The target is EIIBCA-Man from the Terrabacteria group, possibly a single domain of it.

Target sequence: MNIVGITSCTCGIAHTYMAREKLLETGEKFGWSVKIETQGSGGVEFALTDEDINAADCVLIASDVAVSGTERFKGKPMVKVPVATAIKSPEHLLRKIEEKLGAMKK

Starting nanobody, numbered sequentially along the chain: QVQLQESGGGLVQAGGSLRLSCAASGNDISNYPTGWYRQAPGKERELVASIILGVIINYADSVKGRFTISRDNAKNTVYLQMNSLKPEDTAVYYCAAGQYWYPDDDALPESDADYWGQGTQVTVSS

A model of the two together, with the target as the first chain:
Amino acid sequence: MNIVGITSCTCGIAHTYMAREKLLETGEKFGWSVKIETQGSGGVEFALTDEDINAADCVLIASDVAVSGTERFKGKPMVKVPVATAIKSPEHLLRKIEEKLGAMKK
Amino acid sequence: QVQLQESGGGLVQAGGSLRLSCAASGNDISNYPTGWYRQAPGKERELVASIILGVIINYADSVKGRFTISRDNAKNTVYLQMNSLKPEDTAVYYCAAGQYWYPDDDALPESDADYWGQGTQVTVSS
Repeated sequence: MNIVGITSCTCGIAHTYMAREKLLETGEKFGWSVKIETQGSGGVEFALTDEDINAADCVLIASDVAVSGTERFKGKPMVKVPVATAIKSPEHLLRKIEEKLGAMKK
Repeated sequence: QVQLQESGGGLVQAGGSLRLSCAASGNDISNYPTGWYRQAPGKERELVASIILGVIINYADSVKGRFTISRDNAKNTVYLQMNSLKPEDTAVYYCAAGQYWYPDDDALPESDADYWGQGTQVTVSS
């Protein structure tokens, strides 16, 4: 499964990076392609490319604040969760997304 | 921005049928959670039916077996087929859509609806 996403947090950049790392680690464990952009007070890092977005099955917004640039995701299903969900339960989160997207393909 | 426009409301006798349409413009909503709400005079607005990812469907208990939500993605349109209508179904019906789906929600709660139509009146006479 191909996931692109954004992490952003009011509690500072550390939680933003931690959520990204958890999602990347979990994606590697599952054999998925997971690519995560961070949006913080210092700007955008690890920016998603058009190629990344076009290949994605789903967009995952793990954020406690409004994120920018969601127009890039036109035509993709977009999932939103609190940052804490990506940090605390990344495997459950990604498996739930897989389950619901699998229902969509039927 | 997404704009939603309802049509198909009107006056119908009890036991009759209506089909509501909700045409979307401004963006393709095929991957958006969408649904129908209604508000009768003096009552709170309530979710009638929702469809998420085109396949996850929820109905209010009061309409199960009588109403069917569906989508035509090529027309960017959501429908509500209403059969066996009752006077209690009299309300203004609103189309709603959310930009995001949430993993723990199998419906479209009002707080998750980002876009709303202006409503269409359905009146069921006895």

None of these binders has been made or tested, so every structure and binding effect below is a prediction.

## Mutant 1

Q: What does G26Y/L53R/Y102F/D106Y do to the starting nanobody?

A: The combination is predicted to be strongly deleterious, with no reliable binding pose. In the starting binder, Leu53 (CDR2) rests against target Lys100 and Met104, while in CDR3 Tyr102 touches target Lys80 and Asp106 forms a salt bridge with Lys100. Gly26 (CDR1) has no steady contact. Removing an acid and adding an arginine near Lys100 may be costly, but the mutations cannot be judged separately.

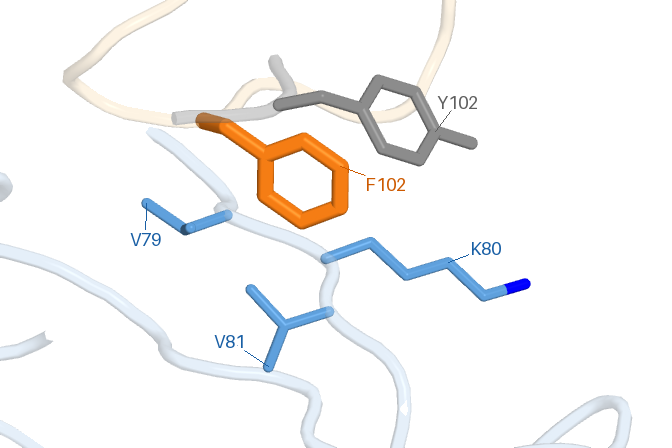
Y102F laid onto the earlier pose near target Val79, Lys80 and Val81, with the old side chain gray, the new one orange and target residues blue. Dashes in these pictures mark polar contacts in a single prediction; some don't hold up in repeat predictions, and the text doesn't count them.

## Mutant 2

Q: How does Y102Q fare alone?

A: It is predicted to be beneficial, and becomes the running best. Where tyrosine leaned on target Lys80, glutamine hydrogen-bonds to that residue's backbone, and its own backbone bonds to target Lys100. Binder Leu53 and Tyr100 gain contact with target Pro77 and Val79, respectively, though binder Trp101 loses its backbone bond to Lys80. A flexible amide may suit this strand's exposed backbone better than a ring.

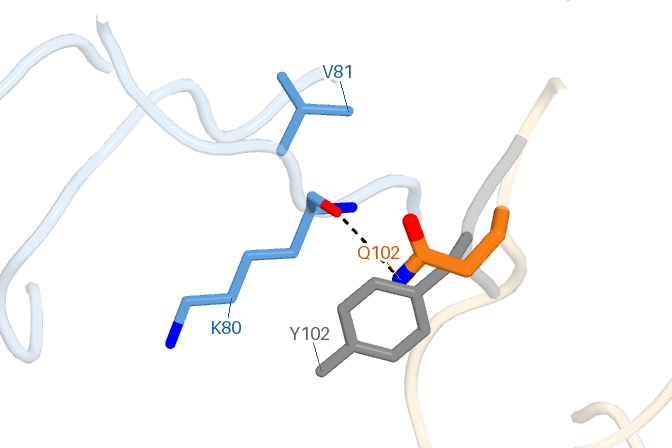
Y102Q beside target Lys80 and Val81.

## Mutant 3

Q: What follows from Y100V/P103Y/D105E in CDR3?

A: This mutant is predicted to be severely damaging, and no dependable pose emerges. In the running best, binder Tyr100 lies along target Met78, Val79 and Lys80, Pro103 nestles among target Val79, Val81, Leu93 and Ile97, and Asp105's backbone bonds to target Lys100. Valine may cover too little of the strand, or tyrosine may crowd the proline's site.

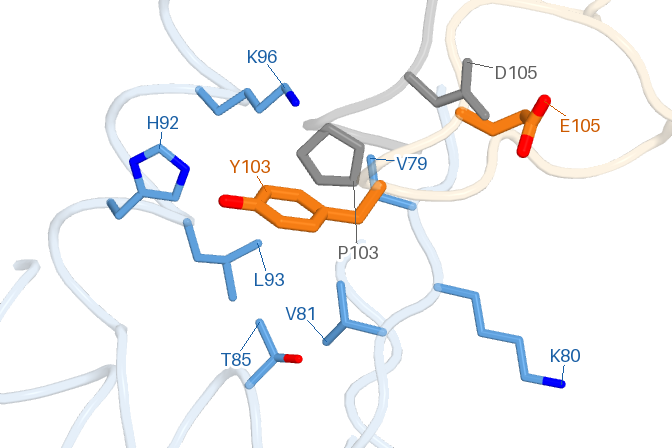
P103Y and D105E near target Val79, Val81, Leu93 and Lys96.

## Mutant 4

Q: What is the effect of Q99R/Y100F/Q102D/D105S?

A: The set is predicted to be neutral, so Y102Q remains the running best. Binder Phe100 keeps the tyrosine's contacts, and Ser105 keeps the backbone bond to target Lys100. Arg99 trades a glancing touch on target Met78 for a hydrogen bond to Thr70, and binder Pro103 reaches target Lys96. Asp102, however, loses the glutamine's hydrogen bonds. Gains and losses may cancel.

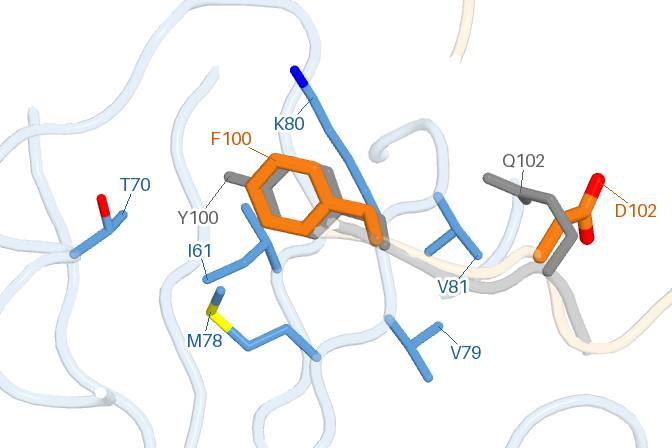
Y100F and Q102D near target Met78, Val79, Lys80 and Val81.

## Mutant 5

Q: Where does Y100S/P103D/D104E lead?

A: A strongly deleterious effect is predicted, and the binder cannot be placed with confidence. Serine removes the ring lying along the target strand, aspartate puts a charge at Pro103's hydrophobic site, and glutamate lengthens binder Asp104, which hydrogen-bonded to target His92. Any of these could contribute.

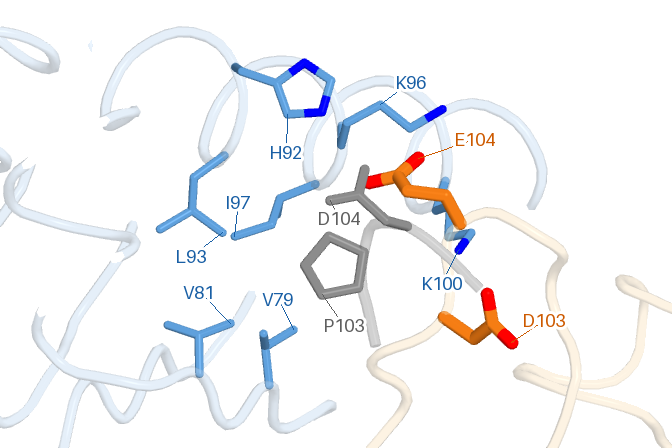
P103D and D104E laid onto the earlier pose near target Val81, His92, Leu93 and Ile97.

## Mutant 6

Q: What happens with D104Q alone?

A: The mutation is predicted to be deleterious. Glutamine loses the aspartate's hydrogen bond to target His92 and only brushes His92 and Lys100, while binder Tyr100 loses contact with target Val79. A short, negative side chain probably suits this lysine-bearing helix better than a longer, neutral one.

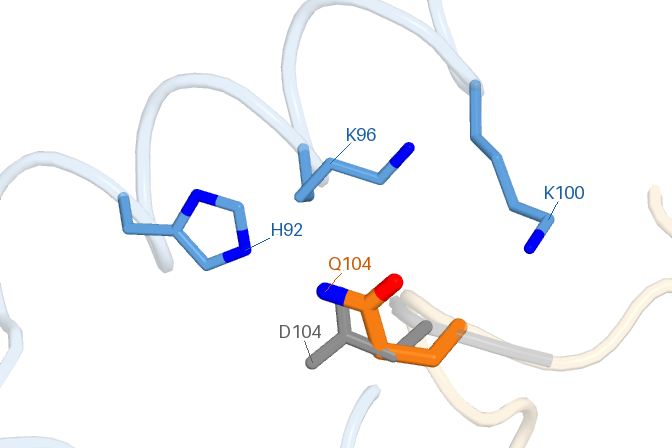
D104Q with target His92, Lys96 and Lys100.

## Mutant 7

Q: How does the binder respond to L53F/Y100F?

A: The pair is predicted to be damaging. Binder Phe53 keeps the leucine's contacts with target Pro77, Leu101 and Met104 but loses Lys100, and binder Phe100 no longer reaches target Val79. Since Y100F also appeared in the neutral mutant 4, suspicion leans toward the rigid ring at 53, though neither mutation is isolated.

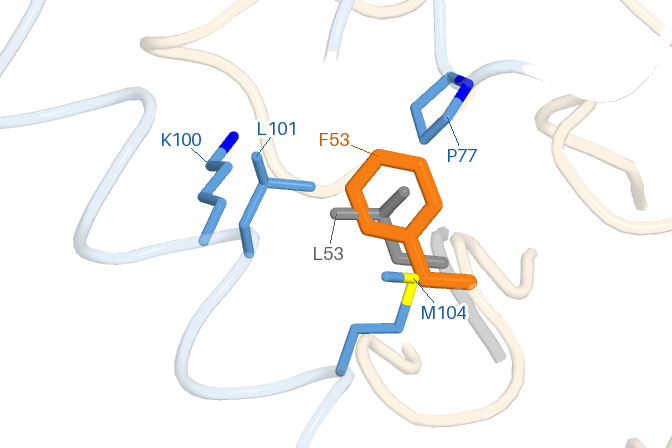
L53F among target Pro77, Lys100, Leu101 and Met104.

## Mutant 8

Q: What comes of N27Y/W101V?

A: Together they are predicted to be deleterious. Binder Val101 retains the backbone bond to target Met78 but gives up the tryptophan's packing against Val79, Ile97 and Lys100. Tyr27 loses the asparagine's faint touch on target Lys74. Binder Asn31, Tyr100 and Gln102 also shed contacts. Valine may be too short to fill the space between the target's strand and helix.

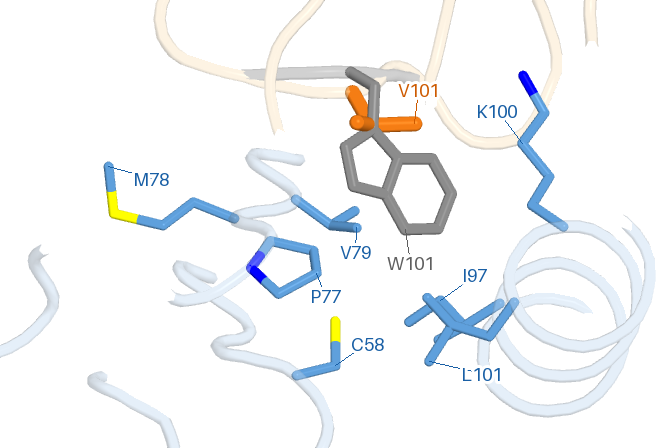
W101V near target Met78, Val79, Ile97 and Lys100.

## Mutant 9

Q: What does Y100E/Q102M/P103L/D106R do?

A: It is predicted to be highly damaging, leaving no trustworthy pose. The binder gives up Tyr100's ring, Gln102's amide and Pro103's rigidity at once. Arginine also replaces the acid paired with target Lys100, inviting repulsion. The share of each is unknown.

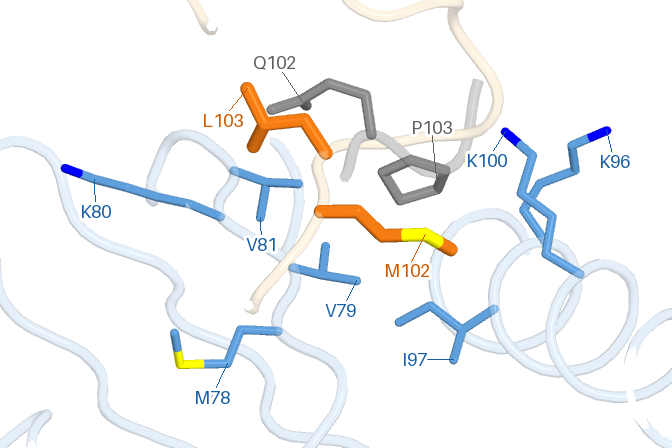
P103L and Q102M laid onto the earlier pose near target Val79, Lys80, Val81 and Ile97.

## Mutant 10

Q: How does Q102E compare with the running best?

A: The model predicts it to be deleterious. Glutamate makes no lasting target contact, and the pose shifts: binder Asn31 leaves target Gly75 and Lys76 for Met78, and binder Leu53 moves from target Pro77 to Val79. Unlike an amide, a carboxylate cannot donate a hydrogen bond to a backbone carbonyl. That may explain the lost bond to target Lys80, which Asp102 also lacked.

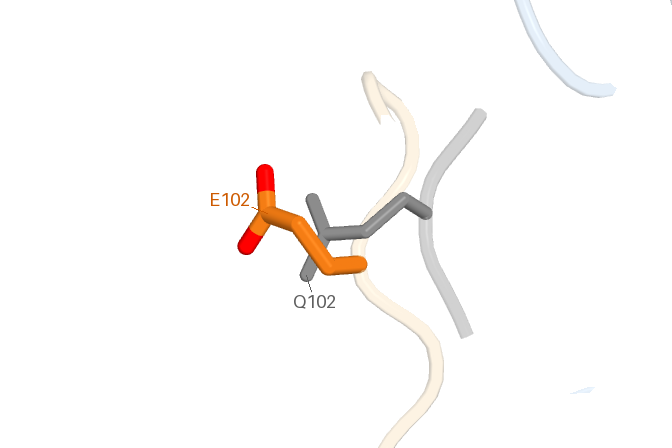
Q102E, with the old binder laid onto the new pose and no target residue close enough to draw.

## Mutant 11

Q: What is the result of L53W/Q99L/P103W?

A: These mutations are predicted to be strongly deleterious, and no convincing pose is found. Binder Gln99 only grazed target Met78, but Leu53 and Pro103 both sat against hydrophobic target residues. Tryptophan is hydrophobic too, yet may be too bulky for either site.

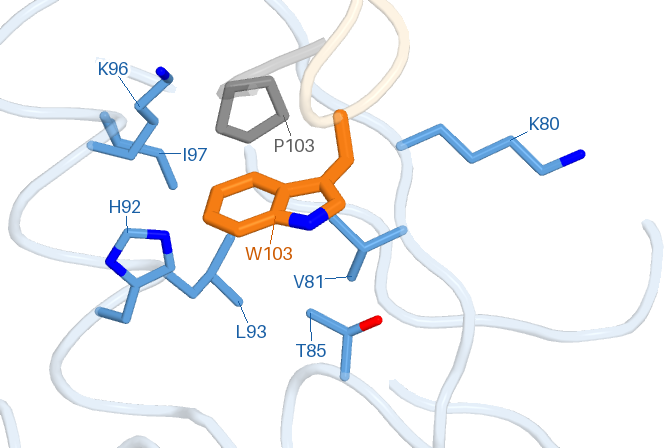
P103W near target Val81, His92, Leu93 and Ile97.

## Mutant 12

Q: What about P103E by itself?

A: This single mutation is predicted to be severely damaging, with no credible pose. Glutamate brings a charge to the patch formed by target Val79, Val81, Leu93 and Ile97, where shedding water would be costly. Losing proline may also loosen CDR3.

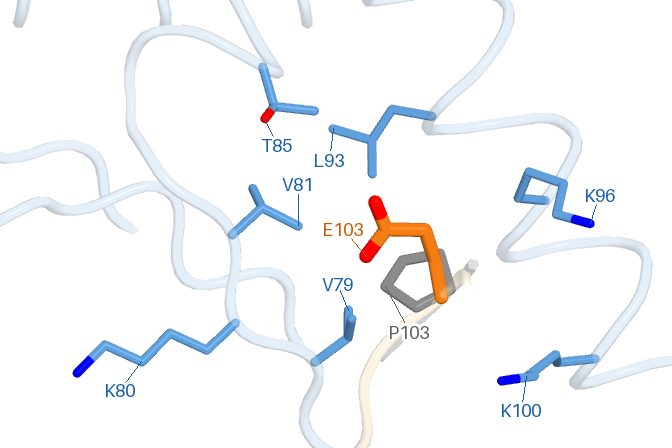
P103E near target Val79, Val81, Leu93 and Lys96.

## Mutant 13

Q: How does V55Y/W101L/P103V perform?

A: The trio is predicted to be advantageous and becomes the running best. In CDR2, Tyr55 keeps the valine's contacts with target Ala103 and Met104 and adds a hydrogen bond to the backbone of target Lys100. Binder Leu101 touches target Pro77 and Val79 and still bonds to Met78, while Val103 retains only Val79 and Leu93. Binder Gln102 loses its bond to target Lys80. Tyrosine's new bond may outweigh the reduced CDR3 contact, though its effect is not isolated.

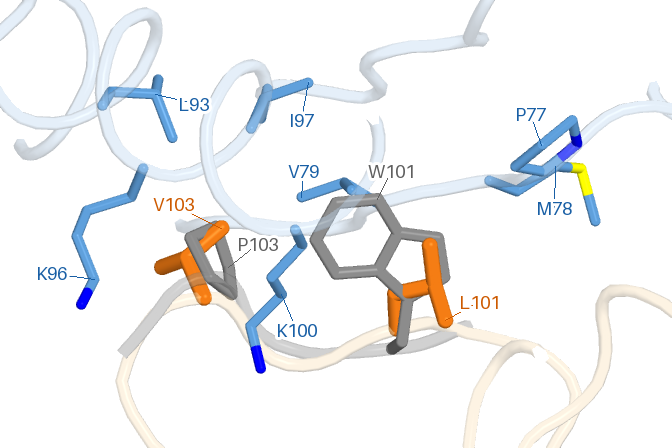
W101L and P103V near target Pro77, Val79, Leu93 and Ile97.

## Mutant 14

Q: What does V103P/S111E do to the new running best?

A: A beneficial effect is predicted, and both mutations are carried forward. The restored binder Pro103 adds target Val81 to Val79 and Leu93, and binder Tyr55 gains a hydrogen bond to the backbone of target Glu99. Neither serine nor glutamate at binder position 111 makes steady contact. Proline's fit is a plausible cause, but an indirect effect of Glu111 remains possible.

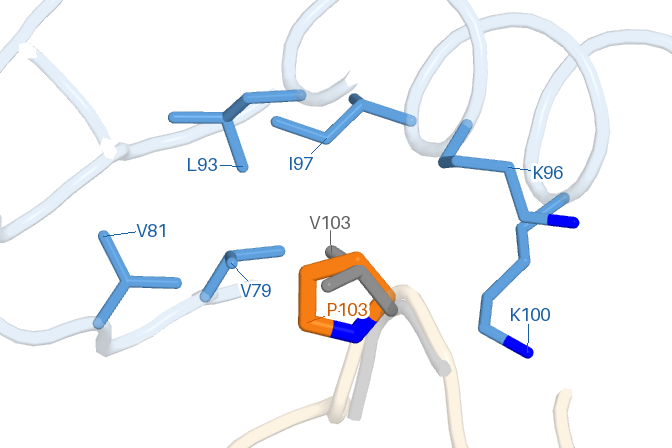
V103P among target Val79, Val81, Leu93 and Ile97.

## Mutant 15

Q: What follows from N27D/N31M/P103E/D105E?

A: The mutant is predicted to be strongly damaging and has no reliable pose. In CDR1, Asn27 touched target Lys74, and Asn31 lay against Lys76 and Pro77 while hydrogen-bonding to the Gly75 backbone, which methionine's side chain cannot do. P103E alone was severely damaging in mutant 12, so little can be concluded about the other mutations.

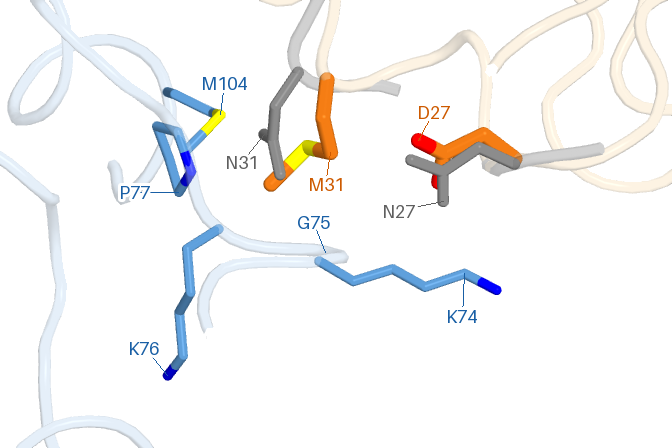
N31M and N27D laid onto the earlier pose near target Lys74, Gly75, Lys76 and Pro77.

## Mutant 16

Q: What is the effect of G26H/G98A/L101W/A113V?

A: The set is predicted to be advantageous, giving a new running best with a shifted pose. Where leucine touched target Val79, binder Trp101 also reaches Lys96, Ile97 and Lys100, and its backbone bond moves from target Met78 to Lys80. Binder Tyr100 gains target Val81 and Pro82, and Asn31 moves to target Met78. Binder His26, Ala98 and Val113 make no steady contact. The indole probably bridges strand and helix well, though the other mutations may reshape the loops.

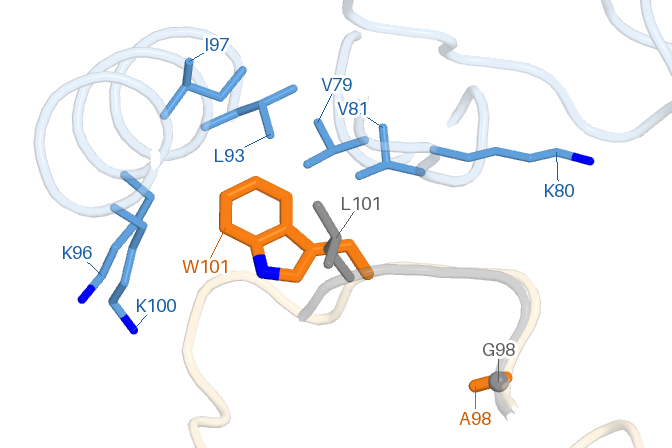
L101W and G98A, with the old binder laid onto the new pose, near target Val79, Lys96, Ile97 and Lys100.

## Mutant 17

Q: How does Y100W fare?

A: It is predicted to be strongly deleterious. Binder Tyr100 hydrogen-bonded to the backbone of target Ser63 and lay against Lys80, Val81 and Pro82. Tryptophan loses that bond and contacts Ile61, Thr70, Met78 and Lys80 as the pose shifts. Binder Trp101 loses target Lys96, and binder Asp104 loses its packing on target His92. The larger ring, lacking a hydroxyl, seems unable to hold the same position.

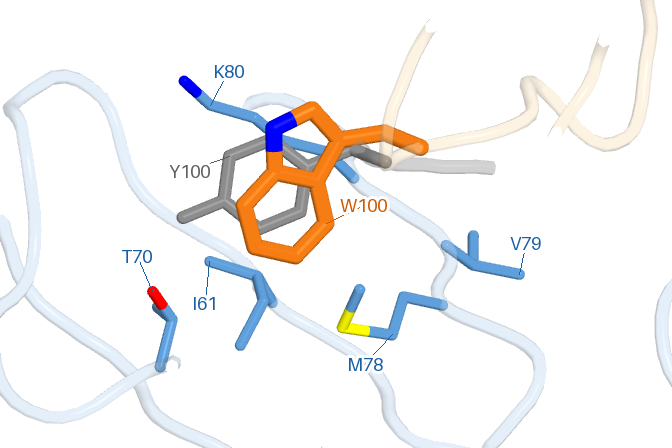
Y100W, with the old binder laid onto the new pose, near target Ile61, Thr70, Met78 and Lys80.

## The overall best

Mutant 16 is the best design, predicted to be far better than the start, with a confidently modelled interface. Its net mutations are G26H/V55Y/G98A/Y102Q/S111E/A113V.

Final sequence: QVQLQESGGGLVQAGGSLRLSCAASHNDISNYPTGWYRQAPGKERELVASIILGYIINYADSVKGRFTISRDNAKNTVYLQMNSLKPEDTAVYYCAAAQYWQPDDDALPEEDVDYWGQGTQVTVSS

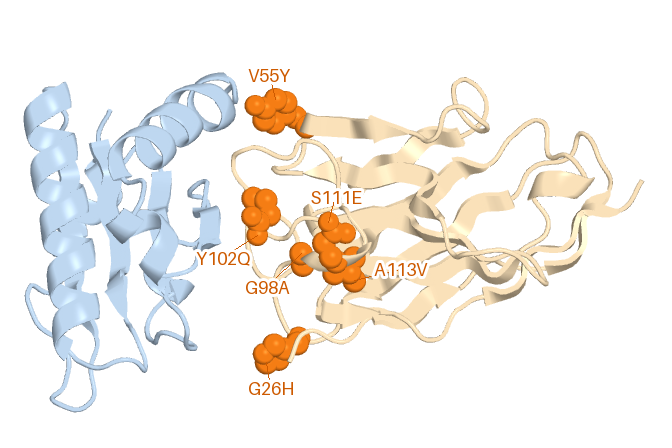
The final complex, with the target pale blue, the binder pale orange and side chains that differ from the start as orange spheres.

## What this target wants

The predictions favor a CDR3 that spans the target's Met78 to Val81 strand and the neighboring helix. Binder Tyr100 supplies a ring and a hydrogen bond to target Ser63, while Trp101 packs between strand and helix and pairs with the backbone of target Lys80. Position 103 favors a compact, nonpolar residue, preferably proline, which rests on target Lys96 in the final pose. Binder Asp104 engages target His92 and Lys96, and Asp106 pairs with Lys100. Glutamine is favored over tyrosine or glutamate at binder position 102, although it makes no steady final contact.

Outside CDR3, the favored binder has Asn31 bonding to target Met78, Leu53 against target Leu101, and Tyr55 touching target Met104 and bonding to the Lys100 backbone.

Single mutations argue against tryptophan at binder position 100, glutamate at 102 or 103, and glutamine at 104. Combined mutations suggest, less firmly, avoiding bulky residues at 53 or 103, nonaromatic residues at 100, valine at 101 and loss of the acid at 106.